Engineer: The target is a MoaD/ThiS family protein from a Gammaproteobacteria bacterium: MARVFIPDHLASVTDNVREVEVMASTFRELVQKLDERFPGAAEAIMGKVAVAIDGDIIHDPFLDPLEADSEVHFLHRIEGG

The starting antibody Fv, with heavy (HC) and light (LC) chains each numbered sequentially, is: VH: EVQLVQSGAEVKKPGASVKVSCKASGYNFDFNFMYWVRQAPGQGLEWIGEIFPKYSSTNFNEKFKSRATLTVDTSTSTAYLELSSLRSEDTAVYYCARLLGGPYWGQGTLVTVSS VL: DIQMTQSPSSLSASVGDRVTITCKASQNVDDYLAWFQQKPGKAPKGLIRSASTLLSGVPSRFSGSGSGTDFTLTISSLQPEDFATYYCQQHDNGRVTFGQGTKVEIK

Predicted structure:
């Protein structure tokens, strides 16, 4: 199960759930499952966030692979940098 | 308000193709999955596949993978299902849906395949 | 593929009855399960997502329970507008499958 950490700026979409476990092999699948569980999550994530997958920051993720024990953090994009 | 409006009923002969449209409004079309489901007369629901519009990224039920094509036109917020090599068992109502576990489904498009 | 088996395939019930419909998955789907109501000639209407989360506008007499492989939809006191066909649906493995449906008819 990938462990997904929800930051403050996405918390309203997840009804203040801050950590969830998701079985997914790609970021696409992860986003789809989050959207089914928390309607609106796909739009909130895919338009405005960077992601850290196992500590590696990935810009514009989509088909990026996940391991069974991956840790996923949604991050603010850094403005001005 | 979210709306999904589908194209009208079609009558086709075996071996033909059909293209069903689903025009979306009231939400960000590019960043929301669009699902396609069908229902033969008197039968249950059957998933065909889905598409993520921004990347035209598709996922299919294996049963349909060789005959179904899912596309989008993001400039008109419209999704399309094309099903080729039609057979009589493809007679069904075809639905688009924004979220399978949610309330936003198209009104359905009846496709009748008969000789 | 994940197979979804509903029980029963049909039932007859009276207004006021407690109705229970079960759905069994051939493998673990966690809580990625939804329930739908469909009346003749209409698109399906969502009732429950995530096994137990009632959708907005759905009467509280509907409830869902279960996780993993065994799921239940309950209507605590059947009303005239509840005579319909009910479907479960899983979406866990990047693929979607529906149960065969349960028709609830007036006795």
């Amino acid at each position: 199960m990938a462990r997904v950490f929800i930051p403050d700026h996405l918390a309203s979409v997840t009804d203040n759930v801050r950590e969830v476990e998701v079985m997914a092999s790609t970021f696409r699948e992860l986003v789809q499952k989050l959207d089914e569980r928390f309607p609106g999550a796909a739009e909130a994530i895919m338009g405005k966030v960077a992601v850290a997958i196992d500590g590696d920051i990935i810009h514009d993720p989509f088909l990026d692979p996940l391991e069974a024990d991956s840790e996923v953090h949604f991050l603010h994009r850094i403005e001005g940098g | 308000e979210v709306q999904l409006v589908q194209s009208g009923a079609e009558v086709k002969k075996p071996g033909a193709s059909v293209k069903v449209s689903c025009k979306a409004s009231g939400y960000n079309f590019d960043f929301n999955f669009m699902y396609w489901v069908r229902q033969a007369p008197g039968q249950g629901l059957e998933w065909i596949g889905e598409i993520f519009p921004k990347y035209s990224s598709t996922n299919f039920n294996e049963k349909f993978k060789s005959r179904a094509t899912l596309t989008v036109d993001t400039s008109t917020s419209t999704a399309y299902l094309e099903l080729s090599s039609l057979r009589s068992e493809d007679t069904a109502v075809y639905y688009c849906a924004r979220l399978l576990g949610g309330p936003y489904w198209g009104q359905g498009t009846l496709v009748t395949v008969s000789s | 593929d994940i197979q979804m088996t509903q029980s029963p395939s049909s039932l007859s019930a009276s207004v006021g009855d407690r109705v229970t419909i079960t759905c069994k998955a051939s493998q673990n789907v966690d809580d990625y399960l939804a329930w739908f109501q469909q009346k003749p000639g209409k698109a399906p209407k969502g009732l429950i997502r995530s096994a137990s989360t009632l959708l907005s506008g759905v009467p509280s007499r509907f409830s869902g329970s279960g996780s993993g492989t065994d799921f239940t939809l309950t209507i605590s006191s059947l009303q005239p507008e509840d005579f319909a066909t009910y479907y479960c649906q899983q979406h866990d493995n990047g693929r979607v499958t529906f149960g065969q449906g349960t028709k609830v008819e007036i006795k």

Analyst: All structures and binding effects here are predicted, not measured.

Engineer: Could Y to R at HC position 35, with F to I at HC 52, weaken the interaction?

Analyst: Yes, it likely weakens it greatly. HC Y35 hydrogen-bonds to target Q32, and HC F52 rests against target M46 and F62. The variant has no reliable placement, so I can't tell which aromatic is missed more.

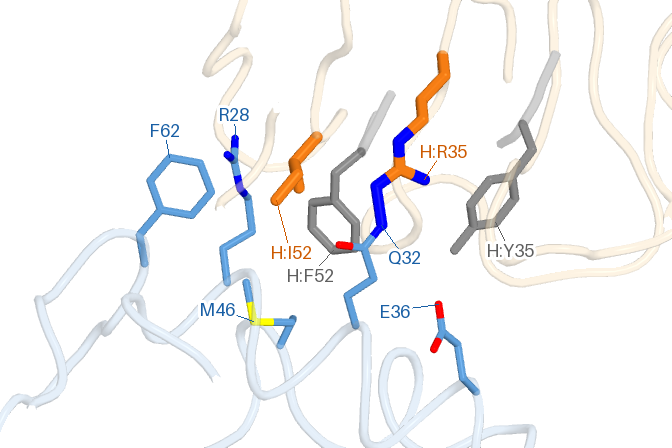
HC Y to R at 35 and F to I at 52 near target Q32, M46 and F62, with old side chains gray, new ones orange and target residues blue. Here and below, any dashes link polar atoms that lie close in one sampled model; a bond that most other predictions lack is treated as absent in the text.

Engineer: After F to Q at HC 31 and F to V at HC 52, is binding more or less avid?

Analyst: Much less, it seems. HC F31 lies against target E43, M46 and G47, so both edits remove rings around M46. That may strip too much hydrophobic surface, but the new pose is too uncertain to say.

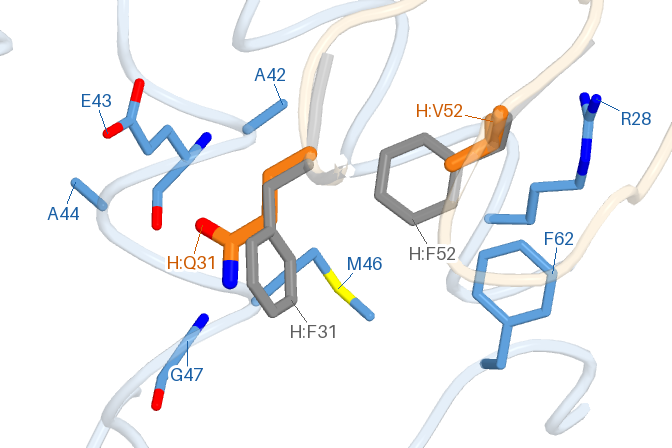
HC F to Q at 31 and F to V at 52, overlaid on the baseline pose near target E43, M46, G47 and F62.

Engineer: Suppose HC 101 goes from G to S. What happens to binding?

Analyst: Predicted binding increases, and this becomes the baseline. The glycine, in CDR-H3, has no consistent contact. Serine hydrogen-bonds to target D35 through both backbone and side chain, and to the backbone of target G40. A small hydroxyl seems well suited to these polar partners.

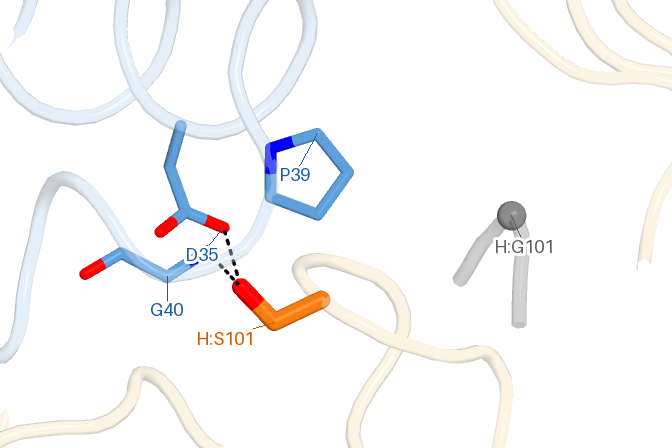
HC G to S at 101 near target D35, P39 and G40.

Engineer: Could F to S at HC 31, with N to E at HC 59, weaken the interaction?

Analyst: Unlikely; it should stay similar, so the baseline stands. HC S31 keeps the contact with target E43 but loses M46 and G47. HC 59 only grazes target R28 either way, and the new acid forms no salt bridge. The ring at 31 may be dispensable, unless the edits offset each other.

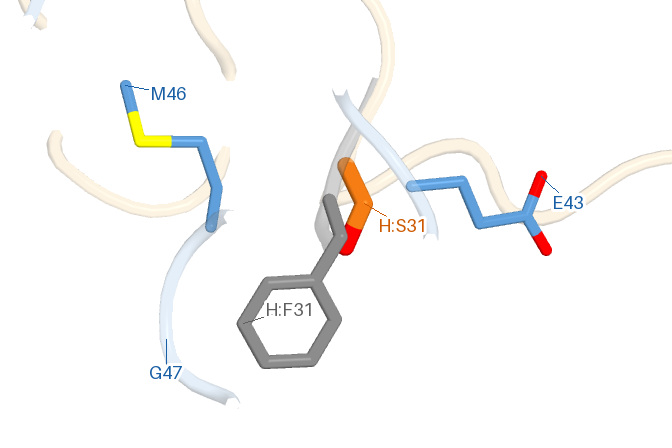
HC F to S at 31 near target E43, M46 and G47.

Engineer: After Y to R at HC 35 and S to G at LC 50, is binding more or less avid?

Analyst: Far less, it seems. HC R35 trades a faint contact with target Q32 for salt bridges to D35 and E36. But LC S50's hydrogen bonds to target E36 vanish, and the glycine merely brushes target R37. Either edit could be responsible; new salt bridges don't guarantee a gain.

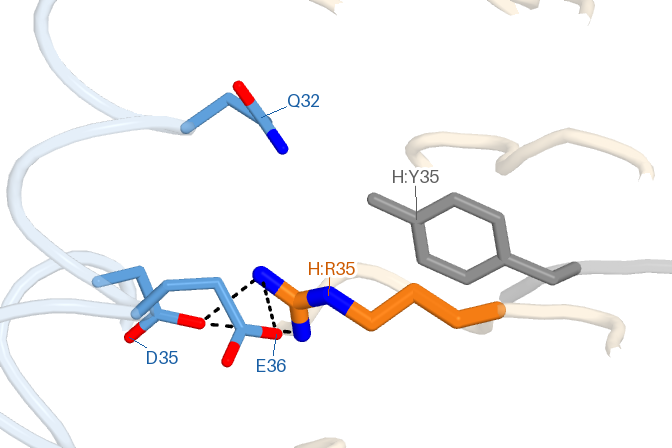
HC Y to R at 35 near target Q32, D35 and E36.

Engineer: What happens with N to L at HC 32?

Analyst: Predicted binding decreases. The asparagine, in CDR-H1, hydrogen-bonds to target E43. Leucine sits against target A42 and E43 but cannot donate that bond, probably leaving the carboxylate less well satisfied.

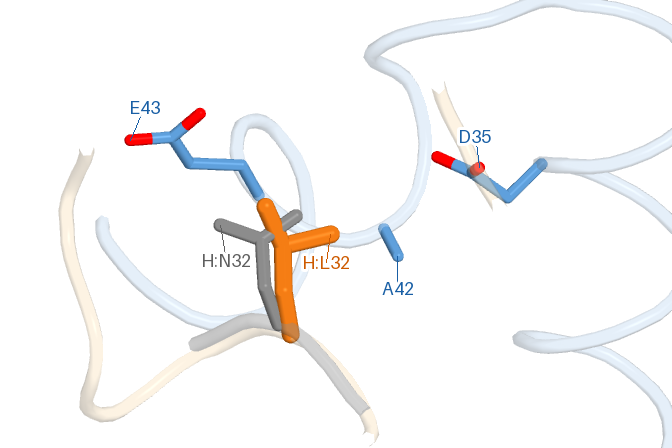
HC N to L at 32 near target A42 and E43.

Engineer: Could E to I at HC 50, with G to D at LC 94, weaken the interaction?

Analyst: Yes, likely by a lot, and no dependable pose emerges. HC E50 forms a salt bridge with target R28 and a hydrogen bond with Q32, which isoleucine's side chain cannot do. LC G94 skims target E29 and Q32, where aspartate might be crowded or repelled. I can't separate the two effects.

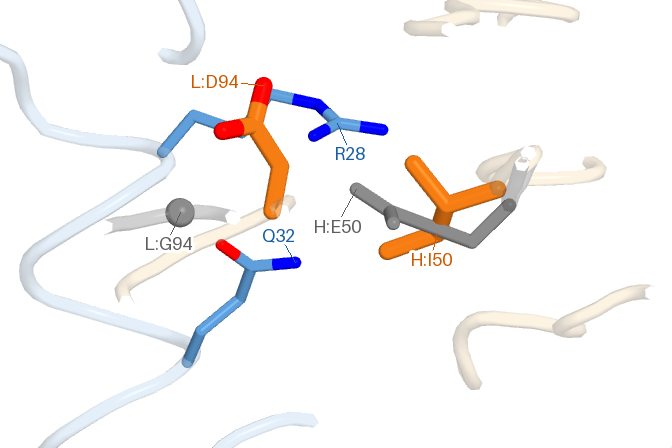
HC E to I at 50 and LC G to D at 94, overlaid on the baseline pose near target R28 and Q32.

Engineer: After L to K at HC 100, is binding more or less avid?

Analyst: Much less, apparently. The CDR-H3 leucine nestles against target Q32, D35 and E36. Lysine keeps the two acids and gains a salt bridge to E36, but loses Q32. Leucine's fit may be worth more than a charge that must shed water to enter.

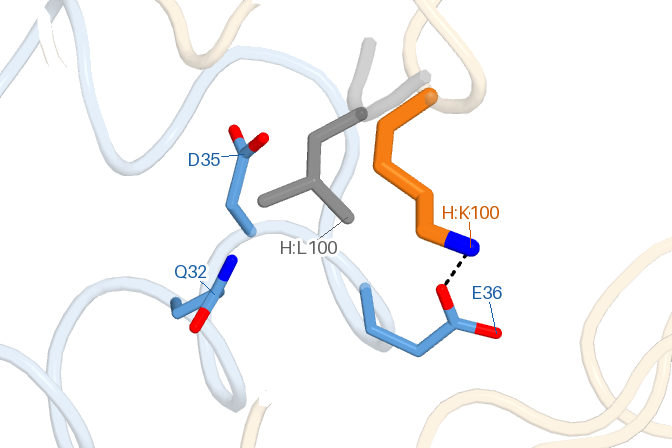
HC L to K at 100 near target Q32, D35 and E36.

Engineer: Suppose HC 31 goes from F to Y. What happens?

Analyst: Binding is expected to increase, making this the baseline. The ring moves from target E43, M46 and G47 to G47 and K48 as the pose shifts. HC F33 picks up target M46, and HC Y35 hydrogen-bonds to target R28, while some contacts with target Q32 go. The benefit may come from this resettling, since the added hydroxyl shows no hydrogen bond.

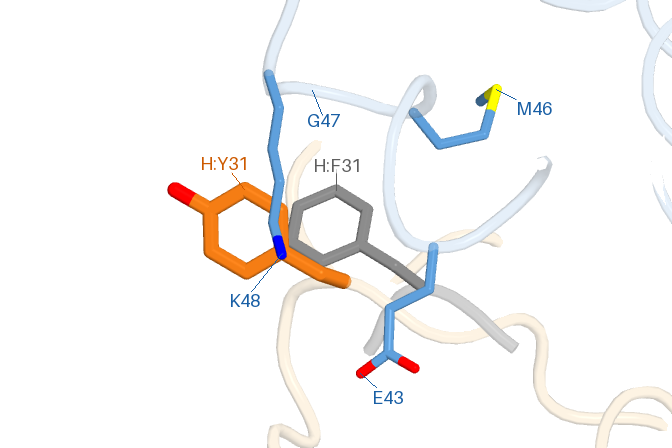
HC F to Y at 31 near target E43, M46, G47 and K48.

Engineer: Could T to Y at HC 58 weaken the interaction?

Analyst: Yes, it likely does. Both residues, in CDR-H2, only graze target F62 and L63, so the ring adds little. Elsewhere, LC H91 loses its hold on target E36 and LC D92 loses a hydrogen bond to target K33, though LC R49 and S50 gain contacts. The cost looks indirect.

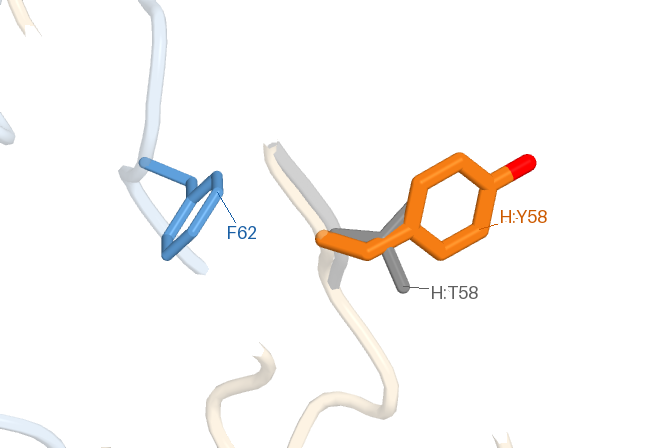
HC T to Y at 58 near target F62.

Engineer: And after T to M at HC 58, is binding more or less avid?

Analyst: Less, it seems. Methionine just brushes target F62, and LC H91 again stops packing against target E36. Threonine may support the binder's own shape, but the local contacts don't explain either decline.

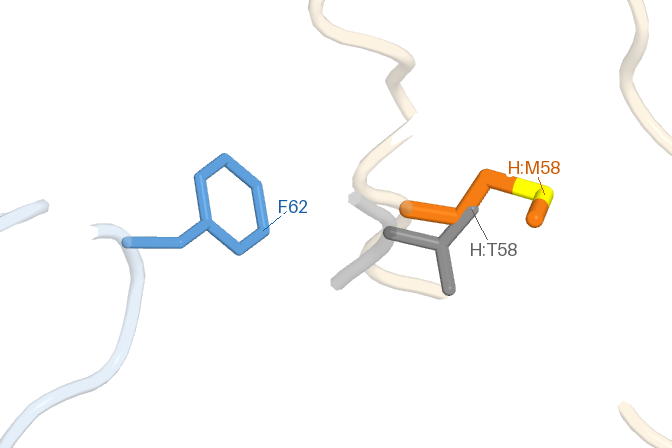
HC T to M at 58 near target F62.

Engineer: What happens with R to S at LC 49?

Analyst: Predicted binding drops sharply, with no trustworthy pose. This framework arginine hydrogen-bonds to the backbone of target E36. Serine is presumably too short to reach it, and also removes a positive charge beside an acidic stretch.

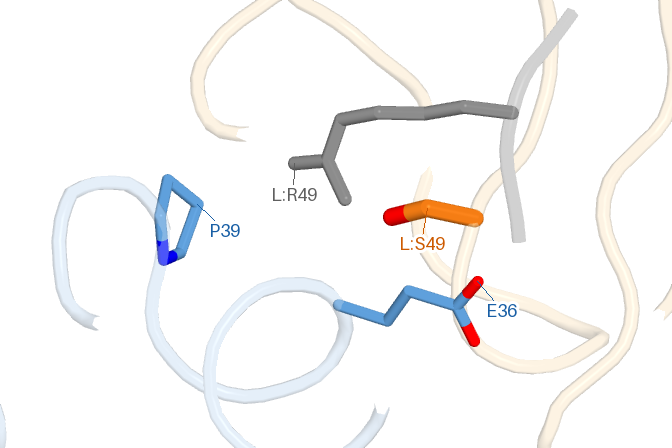
LC R to S at 49 near target E36 and P39.

Engineer: Could S to D at HC 57, with L to F at HC 100, weaken the interaction?

Analyst: Yes, probably severely. HC D57 keeps serine's contact with target F62 and adds a salt bridge to R28. HC F100 meets target E36 instead of Q32, the pose shifts, and HC F33 loses target M46 and F62. The ring may fit poorly where leucine sat, though the aspartate could contribute.

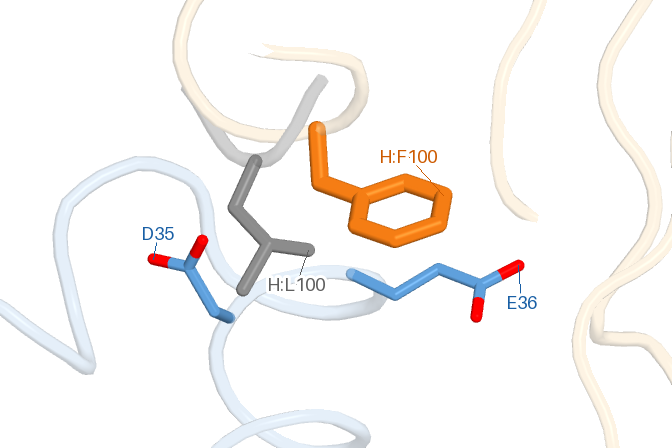
HC L to F at 100 near target D35 and E36.

Engineer: After N to D at HC 32 and R to Y at LC 49, is binding more or less avid?

Analyst: Far less, it seems, and the placement is unreliable. In this baseline HC N32 lightly touches target E43, which could repel aspartate. LC R49, with its bond to target E36's backbone, is also gone. That fits the earlier loss at 49, but doesn't isolate the cause.

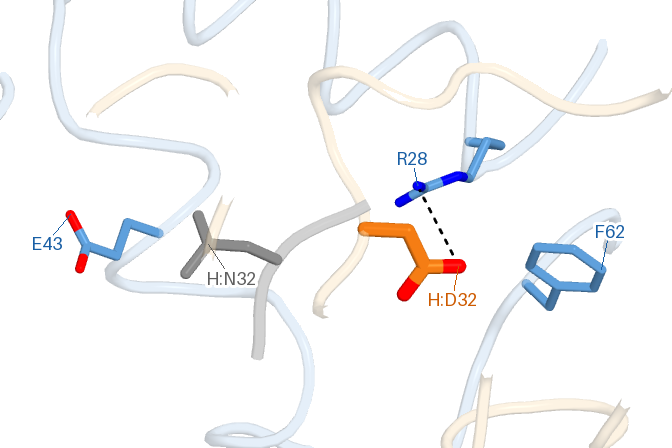
HC N to D at 32, with target R28, E43 and F62.

Engineer: Suppose HC 59 goes from N to Y and LC 50 from S to T. What happens?

Analyst: Predicted binding increases, and both edits join the baseline. HC 59 goes from touching target F62 and L63 to lying against R28 and L63, plausibly because a ring suits both arginine and leucine. LC T50 only brushes target E36, where serine made a hydrogen bond. HC Y31 and N32 gain packing on target E43, while HC Y35 loses its bond to target R28. Neither edit can take sole credit.

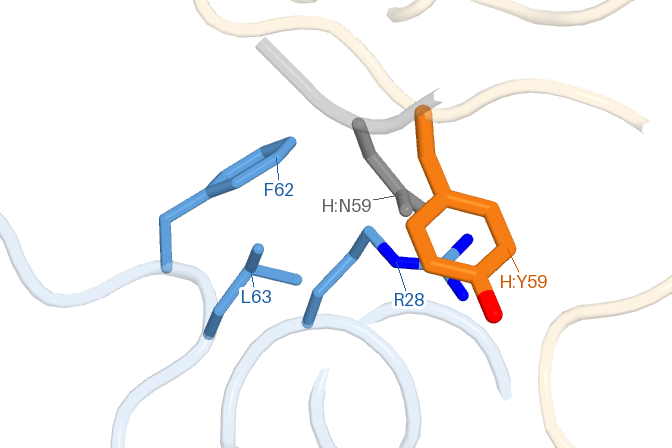
HC N to Y at 59 near target R28, F62 and L63.

Engineer: Which design is best overall?

Analyst: That one, with a confidently modelled interface and far better predicted binding than the start. It carries HC F to Y at 31, N to Y at 59 and G to S at 101, plus LC S to T at 50: VH: EVQLVQSGAEVKKPGASVKVSCKASGYNFDYNFMYWVRQAPGQGLEWIGEIFPKYSSTYFNEKFKSRATLTVDTSTSTAYLELSSLRSEDTAVYYCARLLSGPYWGQGTLVTVSS VL: DIQMTQSPSSLSASVGDRVTITCKASQNVDDYLAWFQQKPGKAPKGLIRTASTLLSGVPSRFSGSGSGTDFTLTISSLQPEDFATYYCQQHDNGRVTFGQGTKVEIK

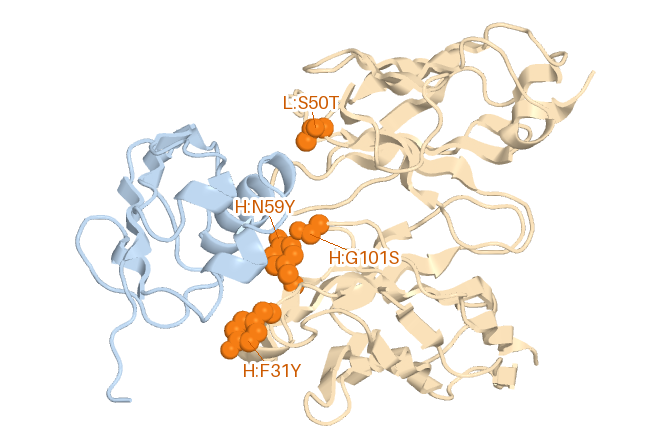
The whole final complex, target pale blue and binder pale orange, with side chains that differ from the start as orange spheres.

Engineer: What does this target want from a binder?

Analyst: The predictions favor aromatics over the target's M46, G47, F62 and L63, supplied by HC Y31, F33, F52, Y55 and Y59. Along target Q32 to G40, they favor leucine at HC 100, a small hydroxyl at HC 101, long, basic LC R49, and hydrogen bonds from HC Y35 and LC H91. The acids HC E50 and LC D92 pair with target R28 and K33, and HC N32 gives target E43 a hydrogen-bond donor.

They disfavor leucine at HC 32, bulk at HC 58, and replacing HC L100 or LC R49. Changes to HC Y35, E50 and F52 also look risky, though they appear only in paired edits. Above all, they discourage trading an existing fit for a salt bridge: every variant whose edited residue gains one is predicted to bind far worse.